# Reading a Binder Interface: An Antibody Fv on an HMA Domain

## The target and its site

The target is an HMA domain-containing protein from the Terrabacteria group; domains of this family typically bind metal ions. The binder is an antibody Fv, made of VH and VL. Structures and effects alike are computed from modelled interfaces, and no experiment confirms them.

Target sequence: MMKKMIIQLGTLTCPSCMQKIENAVSQQKGVENVKVLFNASKVKADFQAEQTSPEVLQKVIEDLGYEVETVKVKELS

Starting template, VH then VL: VH: EVQLQQSGAELVKPGASVKLSCTASGFTVSEVRMHWVKQRPEQGLEWIGRIQALYGSTKYDPKFQGKATITADTSSNAAYLQLSSLTSEDTAVYFCARGFGRLDYWGQGTLVTVSS VL: DIVLTQSPASLAVSLGQRATISCRASESLLKSGVNLLHWYQQKPGQPPKLLIYRASNLQSGIPTRFSGSGSRTDFTLTINPVEADDVATYYCQQSLRTPWAFGGGTKLEIK

Predicted structure:
Amino acid sequence: MMKKMIIQLGTLTCPSCMQKIENAVSQQKGVENVKVLFNASKVKADFQAEQTSPEVLQKVIEDLGYEVETVKVKELS
Amino acid sequence: EVQLQQSGAELVKPGASVKLSCTASGFTVSEVRMHWVKQRPEQGLEWIGRIQALYGSTKYDPKFQGKATITADTSSNAAYLQLSSLTSEDTAVYFCARGFGRLDYWGQGTLVTVSS
Amino acid sequence: DIVLTQSPASLAVSLGQRATISCRASESLLKSGVNLLHWYQQKPGQPPKLLIYRASNLQSGIPTRFSGSGSRTDFTLTINPVEADDVATYYCQQSLRTPWAFGGGTKLEIK
């Protein structure tokens, strides 16, 4: 079952941070369509609920040292 | 405006249980982690635990395991702290707060007094 | 468990002077280039208020006379110049690992 995770970060100030986040999240099993929106400071990713969870993906971002402000999960239509 | 509104003061007898509430406005409790912090009179701050309601996951300081139960209700946009088997050591102000690392918003605190 | 040791336990500072408060961690709080150490102010009868996050970042709405420095295990909160409104107890907090720890607090008074 595919779902979409949307994480609001604190303001990103480093364009290279986008690639670091995108690479780390994309390497997780069951994750597709990772987007890092620099101006909005958001991370969006599609994931297979059977292979991973939004808690795991959130931890990947937190372990890189980026500030998380909110986390949302939506059904993928 | 982000706010955390806590329930009123409690006067309870030893051995009883109490359930404290923390109602959020200006954000949805499922989007963040909600924490509970204890402060005994004229003493420091002790982290009790937290809940991430989106996942239903909790973490506790081991010294509060069995004493404290943290829950959340998305429909009422609130987090709860239940304290069981109360003793005089449980007399304190209990704060709720939100955050993933820094605790940027705090409730006003709820005084629980355990007295025979 | 991580232990945070604050010093001094209390200090008295004249208006207009500098106050320096120390927080020492029992292990490094540095993770992926970020120090997971935060500072709070608490006035009597009030909840704590966040001042500084991740060692050196000023929280929105906090005066620039508050600043934080340090890394790994040694951290400092500096108030310069001290004003009457700064009479409070100050706490450090780590968010590296649960259970989260607070320092024992530092009371600031005006001489």

Numbering is sequential along each chain, so it differs from the usual antibody schemes.

The site has three parts: a helical face from Pro54 to Leu64, a loop from Gly65 to Val68, and a strand from Glu69 to Val73. It is rich in acid (Glu55, Glu62, Asp63, Glu67, Glu69), with a greasy stripe through Val68, Val71 and Val73, and Lys72 as a basic spot.

The starting binder mirrors this. VH Arg33 pairs with target Glu62, VH Arg102 with Glu67 and Glu69, VL Lys31 with Asp63, and VL Arg54 with Glu67. VH Glu31 pairs with Lys72. VH Phe100 lies across Gln58, Val68, Glu69 and Val71, while VH Leu54 rests on Val71.

## The acidic loop around Glu67

The first edit is lysine in place of VH Arg102, in CDR-H3. It yields a binder predicted to grip the target just as firmly as the template. Arginine pairs with target Glu67 and Glu69; lysine keeps only the Glu67 partner, and VH Ser57 loses its hydrogen bond to Glu55. Perhaps the retained positive charge is enough here. The template stays as it was.

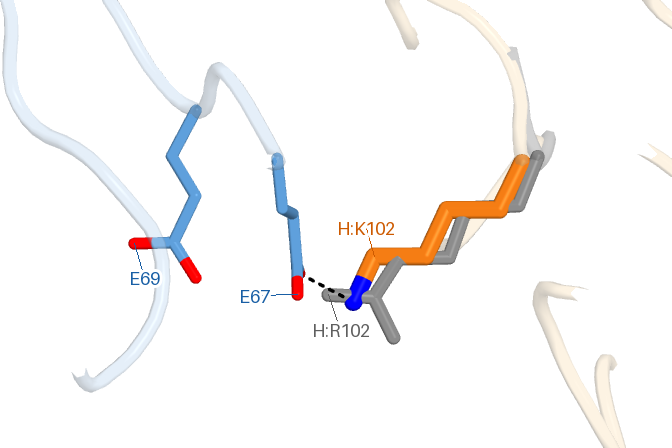
VH Arg102 (gray) and the lysine replacing it (orange), with target Glu67 and Glu69 in blue. The close-ups each come from a single predicted structure, whose polar contacts are dashed; the text goes by what most predictions agree on, which may be fewer bonds.

Next come phenylalanine in place of VH Tyr55, in CDR-H2, and arginine in place of VL Tyr53, a framework residue beside CDR-L2. Should the binder carry both edits, its affinity for the target is predicted to rise. Tyr55 hydrogen-bonds to Gln58 and to the backbone of Pro54 and Glu55; Phe55 gives that up but packs on all three residues. Tyr53 hardly reaches Glu67, whereas Arg53 forms a salt bridge with it. The new charge pair is a plausible source of the gain, though the two edits are not separated. This mutant becomes the template.

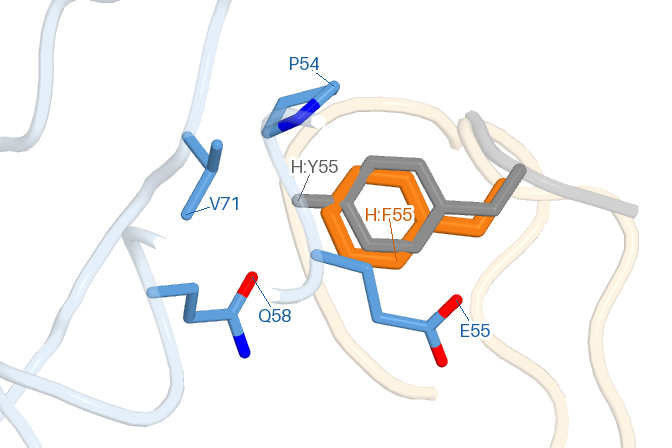
Phenylalanine in place of VH Tyr55, with target Pro54, Glu55, Gln58 and Val71.

The third mutant puts tyrosine in place of VL Arg53 and lysine in place of VL Arg54. The pair is a predicted loss for binding. Tyr53 gives up the salt bridge to target Glu67, and Lys54 keeps its own salt bridge there but not the packing of Arg54. Less charge pairing at Glu67 may explain the drop, with neither edit singled out. The template is unchanged.

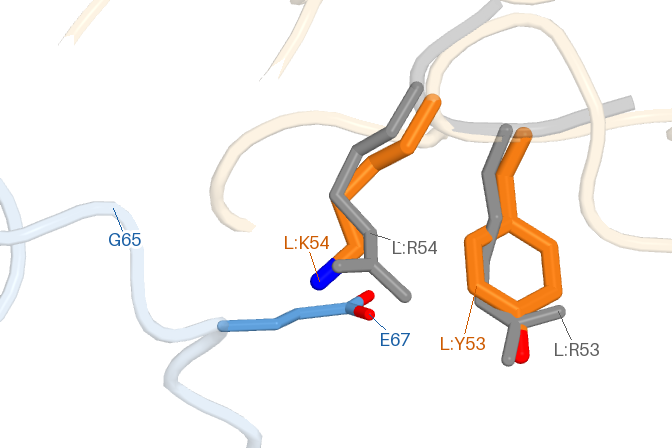
Tyrosine in place of VL Arg53 and lysine in place of VL Arg54, with target Gly65 and Glu67.

## From the helix to the strand

Now tyrosine replaces VH Arg33, in CDR-H1, and isoleucine replaces VL Val34, in CDR-L1. On the target: probable impairment, and a large one by prediction. Arg33 holds a salt bridge with Glu62, and Val34 packs on Gly65; the model places neither replacement with confidence. Tyrosine carries no positive charge to offer Glu62, which may matter, but the edits arrive together. The template stands.

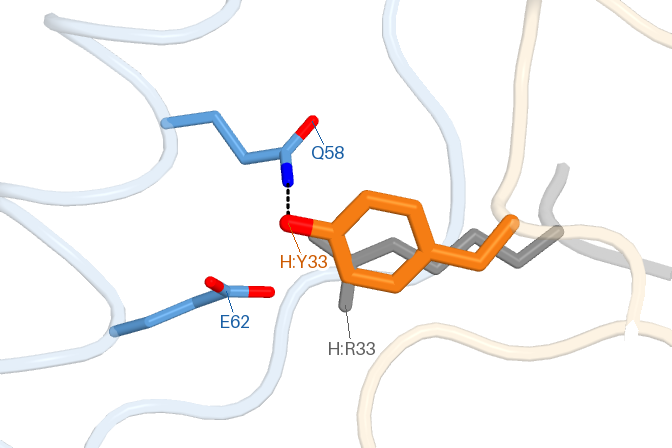
Tyrosine in place of VH Arg33, with target Gln58 and Glu62.

Lysine in place of VH Arg102 returns, this time on the newer template. The mutant should, by prediction, bind the target more avidly than the template. Arg102 here packs on Glu67 and pairs with it; Lys102 keeps the salt bridge and drops the packing. The contacts do not explain a gain. The same edit was neutral before, so its value seems to depend on its surroundings, which now include Phe55 and VL Arg53. Lys102 is carried forward.

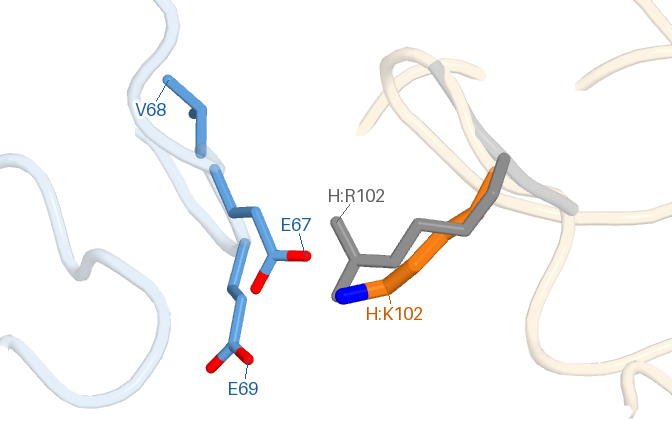
Lysine in place of VH Arg102 on the newer template, with target Glu67, Val68 and Glu69.

The next mutant has isoleucine in place of VH Leu54 and leucine in place of VH Phe100. It is predicted to grip the target far less firmly than the template. Leu54 packs on Val71, and Phe100 covers Gln58, Val68, Glu69 and Val71; neither replacement gets a trustworthy placement. Leucine lacks the flat aromatic ring of phenylalanine, a possible reason, but the loss belongs to the pair. The template holds.

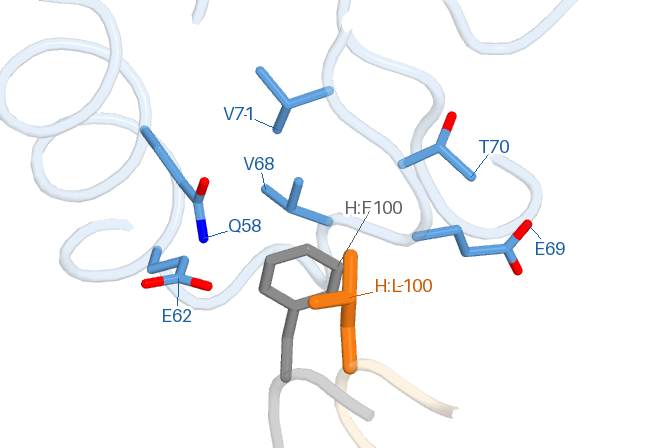
Leucine in place of VH Phe100, with target Gln58, Glu62, Val68, Glu69, Thr70 and Val71.

Then tyrosine replaces VH Phe55 and asparagine replaces VH Phe100. Should the binder carry these edits, its affinity is predicted to fall. Tyr55 still packs on Pro54 and Glu55 and hydrogen-bonds to Gln58. Asn100 keeps only Val68, by packing and by a hydrogen bond to its backbone. Elsewhere, VH Gln52 loses its hydrogen bond to Gln58, and VH Asp104 comes near Glu69, like charge to like. The shrunken, more polar residue at 100 is a likely contributor, not a proven one. The template remains.

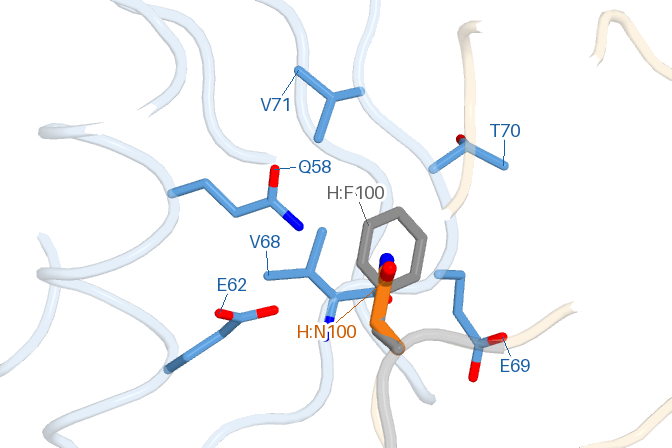
Asparagine in place of VH Phe100, with target Gln58, Glu62, Val68, Glu69, Thr70 and Val71.

Methionine in place of VH Glu31, combined with isoleucine in place of VH Leu54, is a predicted loss for binding. Met31 keeps the backbone-to-backbone hydrogen bond with Val71 and the packing on Thr70, but loses the salt bridge with Lys72. Ile54 moves from Val71 to Lys72 and Val73. Methionine has no charge to pair with Lys72, which may account for part of the drop. The template is kept.

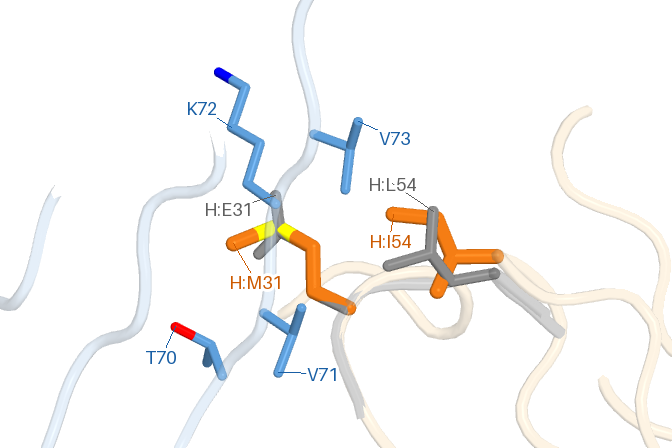
Methionine in place of VH Glu31 and isoleucine in place of VH Leu54, with target Thr70, Val71, Lys72 and Val73.

## Charge pairs at Glu67 and Glu62

Two VL edits follow: tyrosine in place of Arg53 and leucine in place of Thr98, in CDR-L3. On the target: probable impairment, by prediction. Tyr53 again loses the salt bridge to Glu67, while position 98 has no steady target contact with either residue. The missing charge pair is the likelier cause. The template does not change.

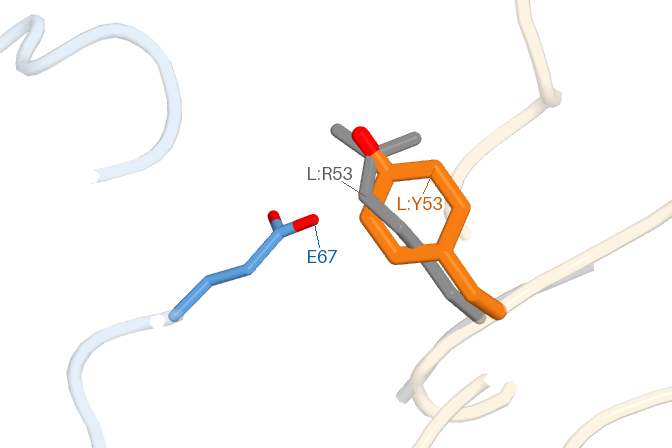
Tyrosine in place of VL Arg53, with target Glu67.

Lysine in place of VH Arg33 is next, again with tyrosine in place of VL Arg53. This mutant should, by prediction, bind the target far less avidly than the template. Lys33 only grazes Gln58 and Glu62, so the salt bridge to Glu62 is gone, as is the one from VL Arg53 to Glu67. Lysine has the right charge, but perhaps not the right shape to replace arginine here. The edits share the loss, and the template stays.

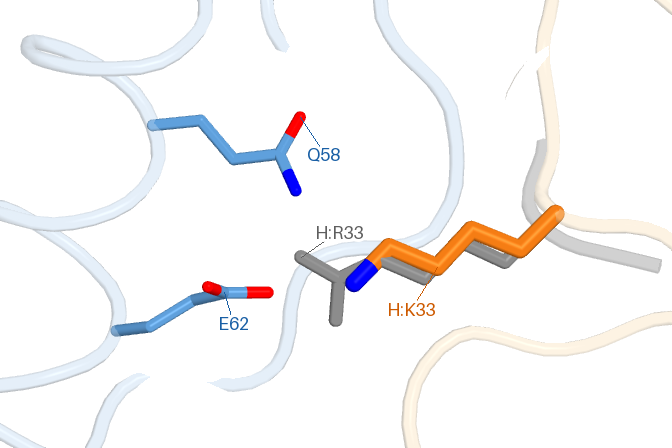
Lysine in place of VH Arg33, with target Gln58 and Glu62.

## The second heavy loop and the outer edge

Serine in place of VH Phe55 stands alone, and yields a binder predicted to grip the target less firmly than the template. Phe55 packs on Pro54, Glu55 and Gln58; Ser55 offers one hydrogen bond to Glu55. VH Leu54 gains packing on Pro54 and VH Phe100 on Thr70, apparently without making up the difference. Losing the large aromatic surface is the natural inference. The template is retained.

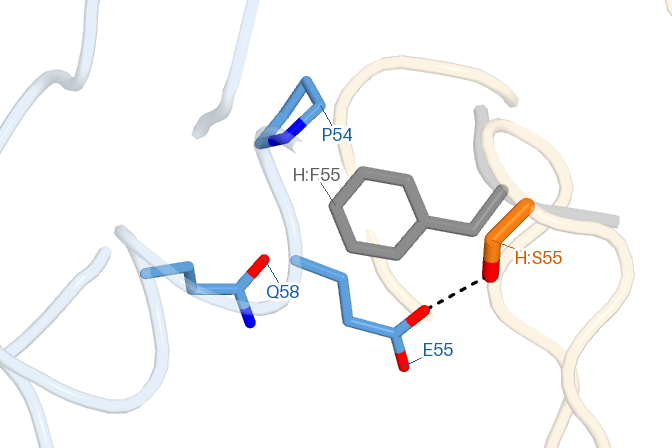
Serine in place of VH Phe55, with target Pro54, Glu55 and Gln58.

Aspartate now replaces VH Ser30, in CDR-H1, and serine replaces VH Asp104, in CDR-H3. Should the binder carry both, its affinity is predicted to rise. Residue 30 merely brushes Val71 before and after, and residue 104 has no steady contact either way. VH Phe100 gains Thr70, while VL Ser32 loses its packing on Leu64. These contacts explain little; removing a negative charge from a binder facing an acidic site may help. The mutant becomes the template, with neither edit credited alone.

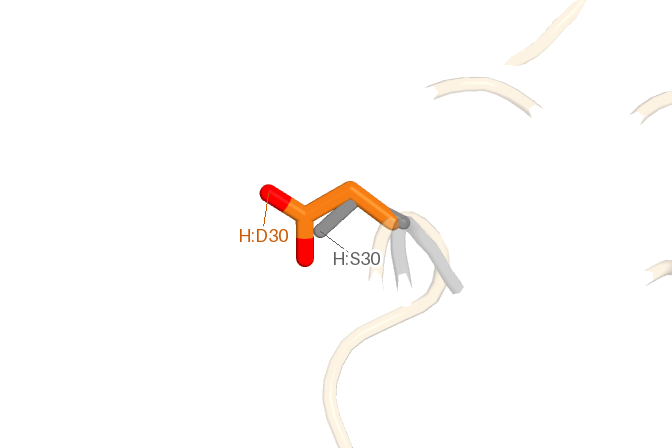
Aspartate in place of VH Ser30, with no target residue close enough to be drawn.

Serine in place of VH Gly101, together with leucine in place of VL Thr98, is predicted to be binding-neutral. Neither position has a steady target contact before or after, which fits the lack of effect. The template carries on unchanged.

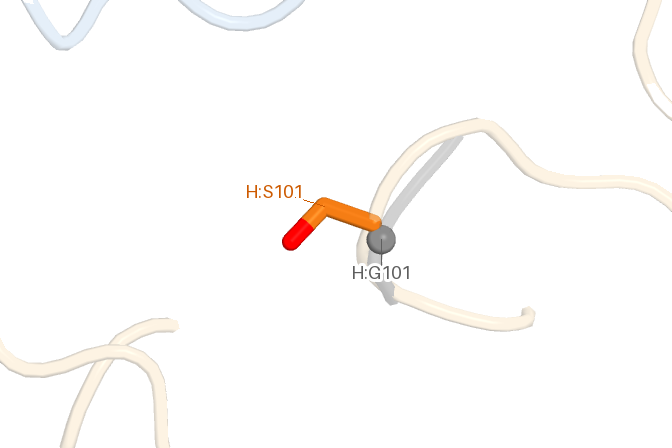
Serine in place of VH Gly101, with no target residue close enough to be drawn.

## The center of the third heavy loop and its neighbors

Asparagine in place of VH Phe100 comes back, now with alanine in place of VL Ser32. On the target: probable impairment, predicted to be large. Phe100 packs on Gln58, Val68, Glu69, Thr70 and Val71; Asn100 packs on Val68 alone, adding hydrogen bonds to Glu62 and the Val68 backbone. Ala32 packs on Leu64 but cannot keep the side-chain hydrogen bond to the Asp63 backbone. Lost aromatic surface may weigh heavily, though the edits are not separated. The template stands.

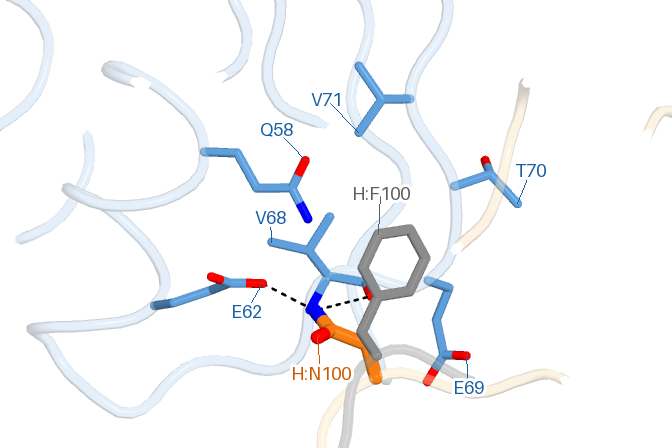
Asparagine in place of VH Phe100 on the later template, with target Gln58, Glu62, Val68, Glu69, Thr70 and Val71.

Histidine in place of VH Phe100 tests the position by itself. The mutant should, by prediction, bind the target far less avidly than the template. His100 packs on Val68 and Glu69 but loses Gln58, Thr70 and Val71. Histidine is aromatic too, so a ring alone seems not to suffice; its smaller, more polar character is a plausible reason. The template is unchanged.

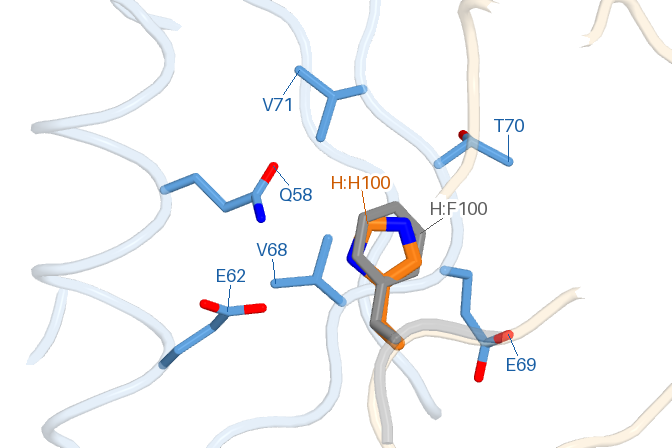
Histidine in place of VH Phe100, with target Gln58, Glu62, Val68, Glu69, Thr70 and Val71.

Finally, phenylalanine replaces VH Leu54 and lysine replaces VL Ser32. The result is a binder predicted to grip the target far less firmly than the template. Phe54 packs on Val73 but no longer on Val71. Lys32 packs on Asp63 without the hydrogen bond to its backbone. VH Glu31 also loses Thr70, and VH Phe55 loses Gln58. Phenylalanine may be too bulky at 54, but the paired edits leave this open. The template stays.

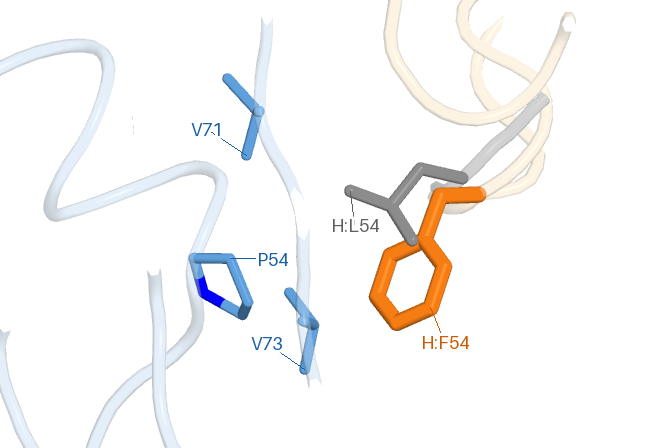
Phenylalanine in place of VH Leu54, with target Pro54, Val71 and Val73.

The best design overall is therefore the template set by aspartate at VH 30 and serine at VH 104, which also carries VH Phe55, VH Lys102 and VL Arg53. It is predicted to bind far better than the starting binder.

Final design, VH then VL: VH: EVQLQQSGAELVKPGASVKLSCTASGFTVDEVRMHWVKQRPEQGLEWIGRIQALFGSTKYDPKFQGKATITADTSSNAAYLQLSSLTSEDTAVYFCARGFGKLSYWGQGTLVTVSS VL: DIVLTQSPASLAVSLGQRATISCRASESLLKSGVNLLHWYQQKPGQPPKLLIRRASNLQSGIPTRFSGSGSRTDFTLTINPVEADDVATYYCQQSLRTPWAFGGGTKLEIK

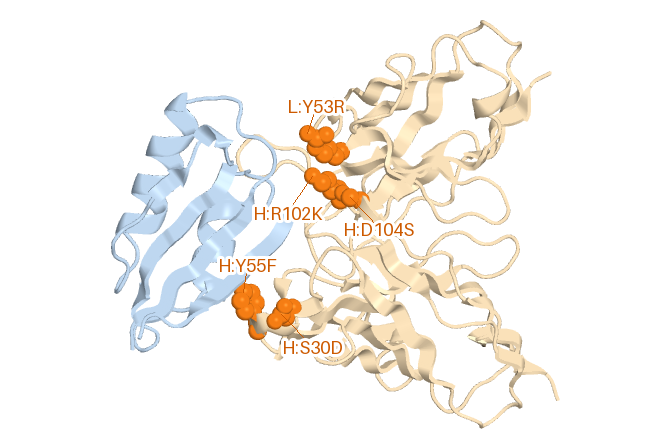
The whole final complex, target pale blue and binder pale orange, with the side chains that differ from the start as orange spheres.

## What this target wants from a binder

The predictions favor a large, greasy aromatic at the center: phenylalanine at VH 100, where histidine alone costs a great deal, and where leucine and asparagine appear only in losing combinations. At VH 55 they favor an aromatic over serine; phenylalanine's edge over tyrosine is less certain, since those edits came with others.

Around this core, they favor positive charge facing the target's acids. Arginine at VH 33 suits Glu62, and arginine at VL 53 suits Glu67, though both were always changed alongside something else. At VH 102 lysine serves at least as well as arginine. Glutamate at VH 31 suits the basic Lys72, leucine at VH 54 suits the valine stripe, and serine at VL 32 suits the Asp63 backbone, all with the same caution about paired edits.

What to avoid, on these predictions, is shrinking or polarizing the aromatic center, and giving up charge pairs with Glu62 and Glu67. Extra negative charge near Glu69 is also suspect, on thinner evidence.